Design review of a nanobody against a Wickerhamomyces cytochrome b5 domain protein

The target was a cytochrome b5 heme-binding domain-containing protein from Wickerhamomyces. The site combined aromatic-rich helices with neighbouring loops and several charged side chains. All structures and outcomes were computed, by comparing predicted interfaces, and none was measured.

Target sequence: MTEQETSHTTTDSSSNSNSKFTPKIPVKLNPPDFTTKFSKTELLQYNGKSPEVDYKRYIAIKNHIFDVTSNEQMYGDGKSYSVFCGYDCSRALGLSSLKKQDIVDKCGQFDDYTERQWKVLNDWYLFFEKRYNIVGVLQDDTK

Starting nanobody (VHH): DVQLVESGGGLVQPGGSLRLSCAASESPSDDSLTAWYRQGPGEQRELVAVIRGYILTLYADSVKGRFTISRDNAKNMVYLLMSNLRPEDTAVYYCNRDNKPPWGQGTQVTVSS

Predicted complex (target, then binder):
């Protein structure tokens, strides 16, 4: 129908927003799991060193848990990102920080975040969302 | 396999600046991670800065705020701009993709006190 042509004022925004961080080699992803819940204590087991969870490596970003097990090159023992496995990395990623305090001790603290740091965190989330399966949500129900 | 060659090191006074270069033999994918490491005398190699894509960066606490990692895909280059250098920054600096052999010869940075 020609009516859609006269009312269609949108530019092709998919190339501007959807192309950000899109992998050049397509990644096949499972549908995300937003129902399985993990506490921070349970997440600690997913550091690649626990046989009880089949040595899986998980990281949490913005309360979504990403399975990075298969990427041993980046997350395996002694690799650049191995320090993130088992933790909520939101604070460290937003700060562009490899400081262990920002990963382990101050996890979940955003009091010093600026708008720029929230944008950096969101960019990291978009990057992960396009590359790794989401296998659950981080939910601490102590209260 | 991608070959990475470090350059740009030298002798500099405290408070000075240097820019290190990491030349790649092939264009990296946007998924690849390039990182700078350093190894001081008698020390283990330590991660200094990471870049993934064009803008996703991470820094070790010891260099955050002083060092900037960046990438020029048209030239197959990754840079480490080092400012406000201190004697403890003295090390051989290596660039590497995804912490995987082979490692290059590195480039020596000496900050004389």
């Amino acid at each position: 129908m020609t009516e859609q042509e006269t009312s269609h004022t949108t530019t092709d925004s998919s190339s501007n927003s959807n192309s950000k961080f899109t992998p050049k080699i397509p990644v096949k992803l499972n549908p995300p799991d937003f129902t399985t819940k993990f506490s921070k204590t349970e997440l600690l087991q997913y550091n690649g060193k626990s046989p009880e969870v089949d040595y899986k490596r998980y990281i949490a970003i913005k309360n979504h848990i990403f399975d990075v097990t298969s990427n041993e090159q980046m997350y395996g023992d002694g690799k650049s990102y191995s320090v993130f496995c088992g933790y909520d990395c939101s604070r460290a990623l937003g700060l562009s920080s490899l400081k262990k305090q920002d990963i382990v001790d101050k996890c979940g603290q955003f009091d010093d975040y600026t708008e720029r740091q929230w944008k950096v965190l969101n960019d990291w989330y978009l990057f992960f969302e396009k590359r790794y399966n989401i296998v659950g949500v981080l939910q601490d129900d102590t209260k | 396999d991608v070959q990475l060659v470090e350059s740009g090191g030298g002798l500099v006074q405290p408070g000075g600046s240097l820019r290190l270069s990491c030349a790649a033999s092939e264009s990296p994918s946007d998924d690849s991670l390039t990182a700078w490491y350093r190894q001081g005398p008698g020390e283990q190699r330590e991660l200094v800065a990471v870049i993934r894509g064009y803008i996703l960066t991470l820094y070790a606490d010891s260099v955050k705020g002083r060092f900037t990692i960046s990438r020029d895909n048209a030239k197959n280059m990754v840079y480490l701009l080092m400012s406000n250098l201190r004697p403890e920054d003295t090390a051989v600096y290596y660039c590497n993709r995804d912490n995987k052999p082979p490692w290059g010869q590195g480039t020596q940075v000496t900050v004389s006190s």

Numbering ran sequentially along each chain, without an antibody scheme. All changes were in the binder, and each variant was built on and compared with the baseline, the best design up to that point.

1. When p.Thr57Ser and p.Asn99His were introduced, predicted binding weakened. In CDR2, Thr57 had made a backbone hydrogen bond to target Ser96, while Asn99 in CDR3 only grazed target Lys79 and Ser80. The variant could not be docked reliably. Serine keeps the same backbone, but its weaker preference for an extended conformation may have mattered.

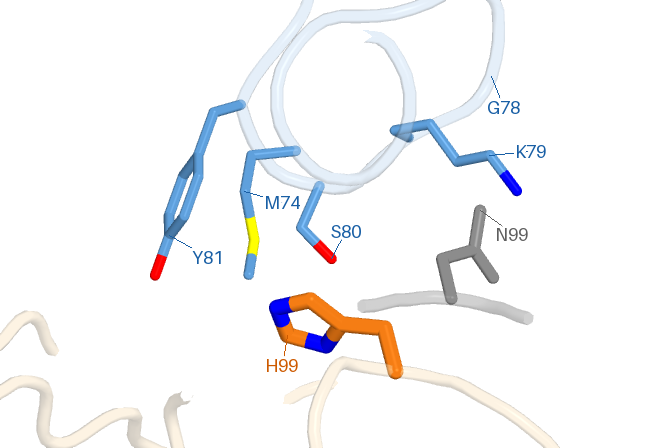
The p.Asn99His change near target Lys79, Ser80 and Tyr81, with the old side chain gray, the new one orange and target residues blue. The close-ups each come from a single predicted structure, whose polar contacts are dashed; the text goes by what most predictions agree on, which may be fewer bonds.

2. The consequence of p.Leu33Met with p.Thr34Phe was stronger predicted binding. Met33 in CDR1 kept leucine's packing against target Met74 and Tyr81 and also reached Ser80, plausibly through its longer, flexible side chain. Position 34 had no lasting target contact before or after, though an indirect contribution remained possible. Both changes entered the baseline.

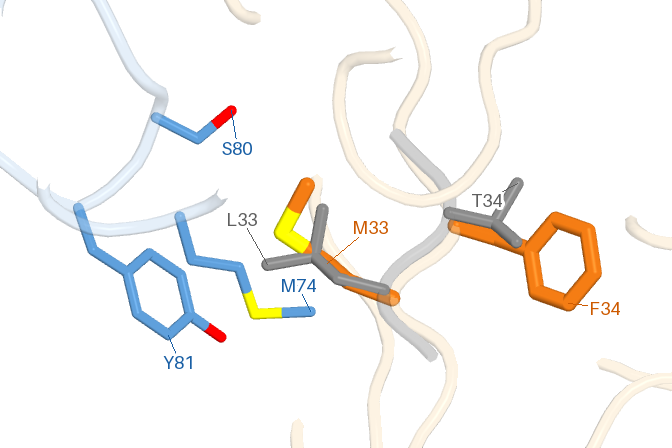
The p.Leu33Met and p.Thr34Phe changes, with target Met74, Ser80 and Tyr81.

3. The affinity predicted for p.Asp31Gln with p.Thr57Tyr trailed the baseline's by a wide margin. No dependable pose emerged. Neutral glutamine could not reproduce the salt bridge from CDR1 Asp31 to target Arg131, and tyrosine added bulk beside the backbone bond to target Ser96. Either might have caused the loss.

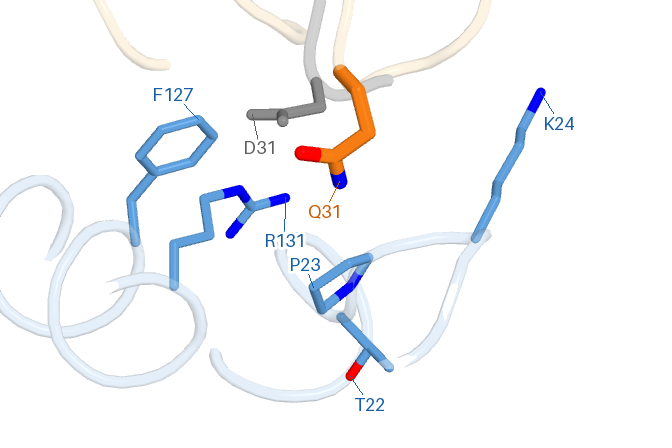
The p.Asp31Gln change, laid onto the earlier design's pose, with target Lys24, Phe127 and Arg131.

4. The p.Asp31Ser, p.Gly53Tyr variant was predicted to bind much less tightly. Its placement was uncertain. Serine removed the charge facing target Arg131. Gly53 in CDR2 had only brushed target Phe21 and Phe127, but a tyrosine there may have crowded them or restricted the loop's turn.

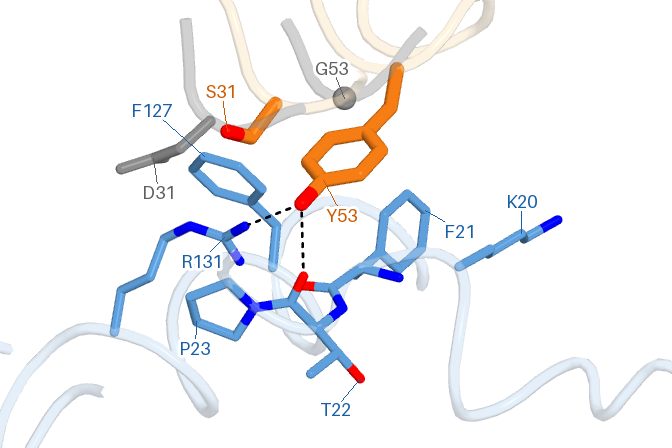
The p.Gly53Tyr and p.Asp31Ser changes, with target Phe21, Phe127 and Arg131.

5. Predicted affinity following p.Arg52Gln and p.Ile55Lys was far higher. In CDR2, Arg52 had packed against target Met74, Tyr81 and Phe127 but held its positive charge near Arg131. Gln52 probably relieved that repulsion, while hydrogen-bonding to target Tyr81 and resting against Trp124 and Phe127. Lys55 traded packing on target Phe21 for a salt bridge to Asp123, albeit near the like charges of Lys20 and Lys119. Binder Asn99 also gained hydrogen bonds to the target backbone at Gln73 and Ser80. Both changes were carried forward.

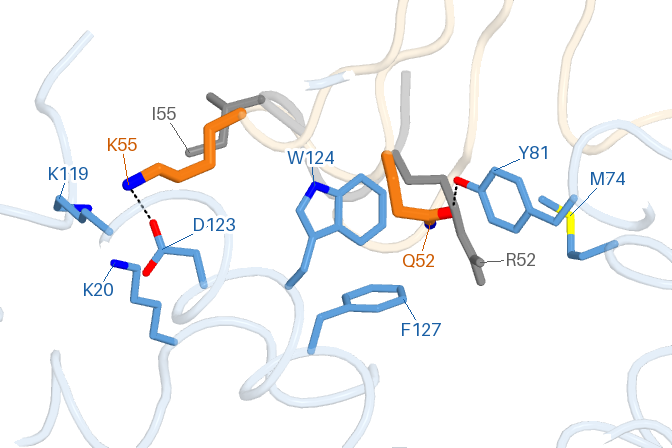
The p.Arg52Gln and p.Ile55Lys changes, with target Tyr81, Asp123, Trp124 and Phe127.

6. Against the baseline, p.Gln52Phe with p.Asn99Ser ranked far lower for predicted binding. Phe52 lay against target Tyr81, Trp124 and Phe127 but could not hydrogen-bond to Tyr81. The shorter Ser99 scarcely reached target Gln73 and Ser80, where asparagine had made hydrogen bonds. Binder Lys55 also lost its salt bridge. Aromatic packing apparently did not repay these polar losses.

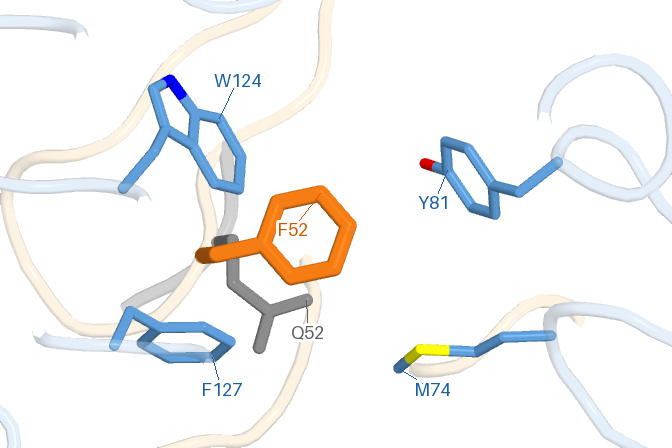
The p.Gln52Phe change, with target Met74, Tyr81, Trp124 and Phe127.

7. Introducing p.Leu56Ile and p.Tyr59Val into CDR2 sharply weakened predicted binding. Leu56 had nestled among target Phe21, Asp123, Trp124 and Phe127, and Tyr59 had paired its backbone with target Ser96 and Leu98. The variant gave no trustworthy pose. Both replacements branch next to the backbone, which may have spoiled the fit.

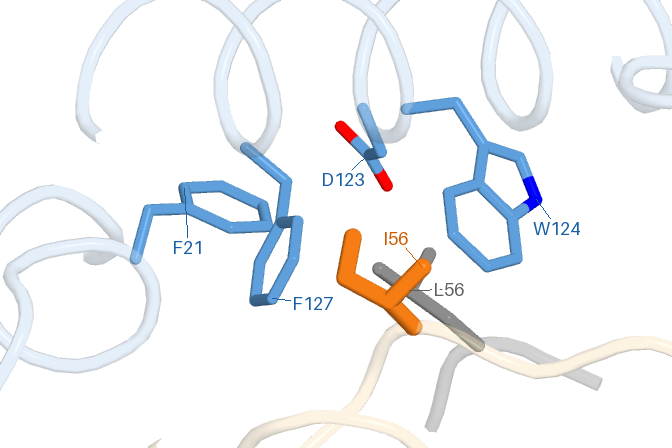
The p.Leu56Ile change, with target Phe21, Asp123, Trp124 and Phe127.

8. The result of p.Leu58Phe with p.Tyr59Arg was much weaker predicted binding. Phe58 in CDR2 retained leucine's contacts with target Tyr81, Phe84, Ser96, Leu98 and Trp124, adding Leu93 and Ser97. However, Arg59 lost the backbone bond to target Leu98 and approached the positive Arg116. Binder Leu47 also lost its packing on target Ser80 and Leu98, and binder Asp31 its bond to the Lys24 backbone. The larger ring, the new charge or both may have shifted the interface.

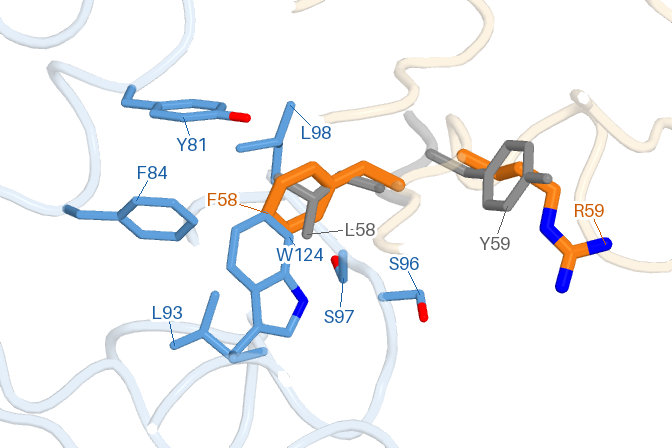
The p.Leu58Phe and p.Tyr59Arg changes, with target Tyr81, Phe84, Ser96, Leu98 and Trp124.

9. The affinity expected from p.Ser29Asp with p.Asp31Gly fell below the baseline's. Asp29 in CDR1 stayed against target Lys24 and picked up a hydrogen bond to its backbone. Gly31, however, surrendered its own bond there, its packing on target Pro23 and the Arg131 salt bridge. Binder Tyr37 gained a hydrogen bond to target Ser80 as Asn99 lost one. Moving the acid along the loop seemingly did not compensate for leaving Arg131 unpaired.

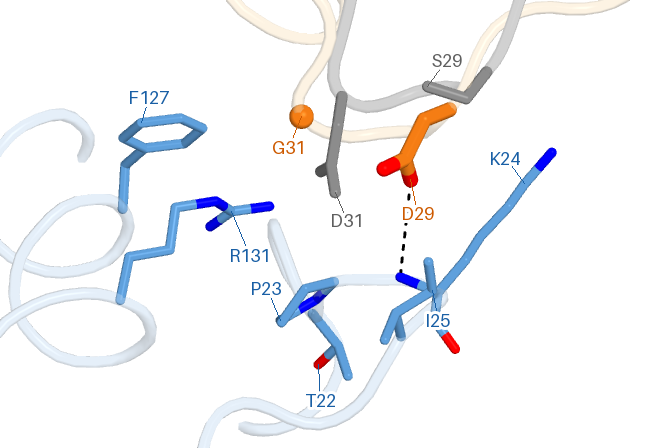
The p.Asp31Gly and p.Ser29Asp changes, with target Pro23, Lys24 and Arg131.

10. The p.Ser29Asn, p.Tyr54Phe variant was predicted to bind about as tightly as the baseline. Asn29 leaned on target Lys24 as serine had, and neither aromatic residue at CDR2 position 54 engaged the target consistently. These conservative changes were not kept.

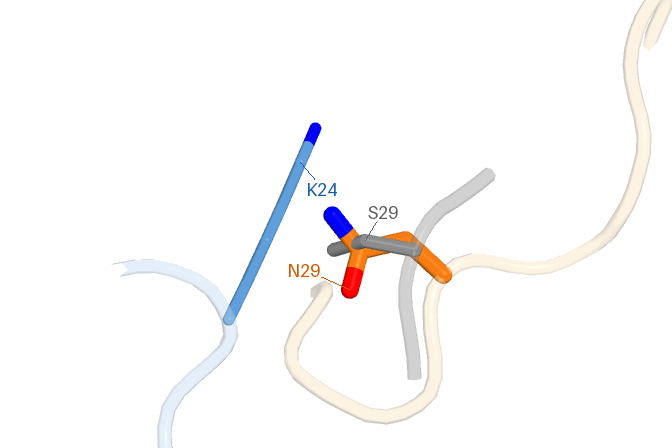
The p.Ser29Asn change beside target Lys24.

11. Modelled affinity following p.Asp31Glu and p.Tyr54Glu was essentially unchanged. Glu31 preserved the salt bridge to target Arg131, the Pro23 contact and the Lys24 backbone bond, adding some packing on Lys24. This suggested that charge mattered more than length here. Position 54 again lacked a stable contact, and the baseline stood.

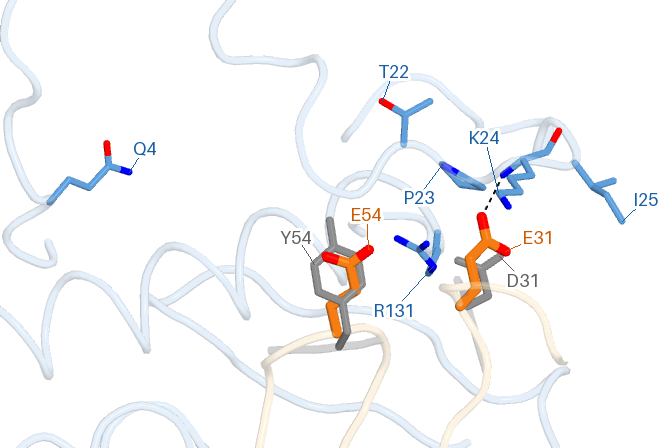
The p.Asp31Glu and p.Tyr54Glu changes, with target Pro23, Lys24 and Arg131.

12. Compared with the baseline, p.Lys55Tyr with p.Asn99Gly ranked far lower in predicted binding. Tyr55 gave up the salt bridge to target Asp123 and found no lasting contact in exchange. Gly99, lacking a side chain, lost the hydrogen bonds to target Gln73 and Ser80 and hardly met Lys79. The shared pattern with variant 6 pointed toward Asn99, without isolating it.

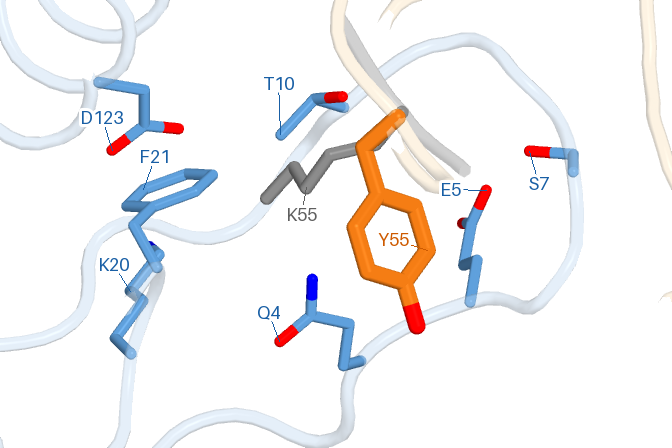
The p.Lys55Tyr change, with target Lys20, Phe21 and Asp123.

13. With p.Ser29Pro and p.Lys55Ile introduced, predicted binding improved. Pro29 still packed against target Lys24 and may have stiffened CDR1. The restored Ile55 regained target Phe21, giving up the Asp123 salt bridge but also the unfavourable proximity to Lys20 and Lys119. That bridge therefore appeared dispensable. This variant became the baseline.

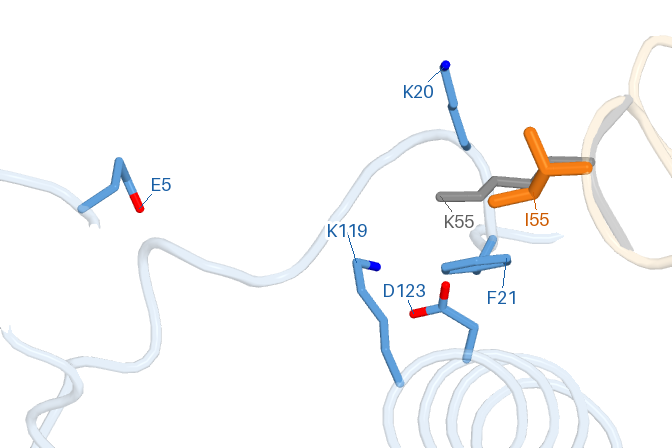
The p.Lys55Ile change, with target Lys20, Phe21, Lys119 and Asp123.

14. The effect of p.Asp30Thr with p.Leu56Pro was a large drop in predicted binding. The complex could not be modelled with confidence. Threonine removed the charge with which CDR1 Asp30 had bridged to target Lys24. Proline probably constrained CDR2 and lacked leucine's reach toward target Phe21, Trp124 and Phe127.

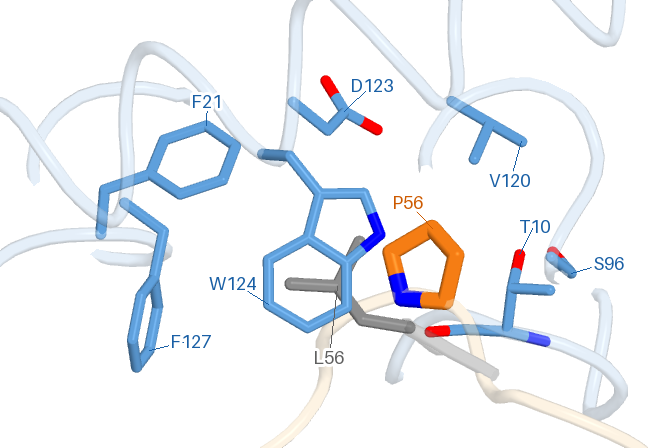
The p.Leu56Pro change, with target Phe21, Asp123, Trp124 and Phe127.

15. The affinity computed for p.Met33Leu with p.Ile55Lys trailed the baseline's. Leu33 touched target Tyr81 as well as Met74, whereas methionine in this baseline touched only Met74. Lys55 contacted target Phe21 and bridged to Asp123, again near Lys20 and Lys119. Binder Asp31 lost its hold on target Lys24, while Asn99 gained a backbone bond to Lys79. Charge repulsion may have contributed, but these mixed contacts did not clearly explain the decline.

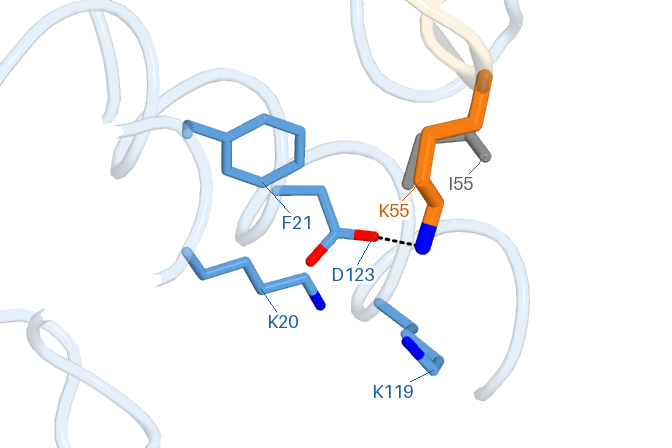
The p.Ile55Lys change, with target Lys20, Phe21, Lys119 and Asp123.

Variant 13 was the best design overall, with a confidently modelled interface and predicted binding far stronger than the start. It carried p.Ser29Pro, p.Leu33Met, p.Thr34Phe and p.Arg52Gln, with position 55 back at isoleucine.

Final sequence: DVQLVESGGGLVQPGGSLRLSCAASESPPDDSMFAWYRQGPGEQRELVAVIQGYILTLYADSVKGRFTISRDNAKNMVYLLMSNLRPEDTAVYYCNRDNKPPWGQGTQVTVSS

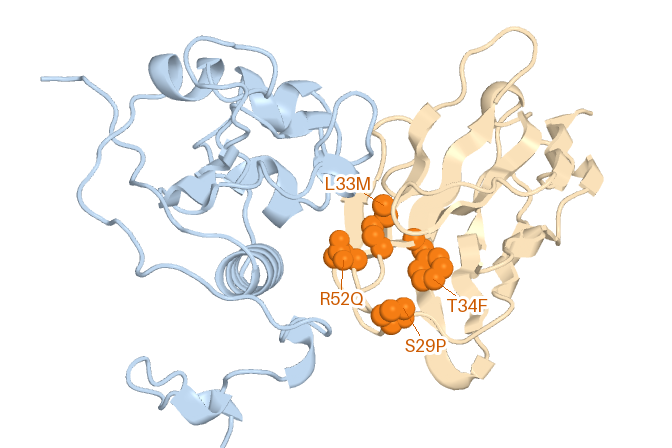
The whole final complex, with the target pale blue, the binder pale orange and side chains differing from the start as orange spheres.

Changes always came in pairs, so individual preferences remained inferences. The predictions favoured a CDR2 core with Leu56 and Leu58 against the target's Phe21, Tyr81, Phe84, Trp124 and Phe127, and with Thr57 and Tyr59 supplying backbone bonds to target Ser96 and Leu98. Beside this core, they favoured neutral, hydrogen-bonding Gln52 facing target Tyr81 and aliphatic Ile55 on target Phe21.

In CDR1, they favoured an acid at 31, either Asp or Glu, for target Arg131, along with Asp30 and Pro29 at target Lys24, and Met33, accompanied by Phe34, at target Met74. In CDR3, they favoured the Asn99 amide for target Gln73 and Ser80. Position 54 appeared tolerant. The predictions argued against neutralising position 31, replacing Asn99, adding bulk at 53, reshaping residues 56 to 59, and placing positive charge near target Arg131, Arg116, Lys20 or Lys119.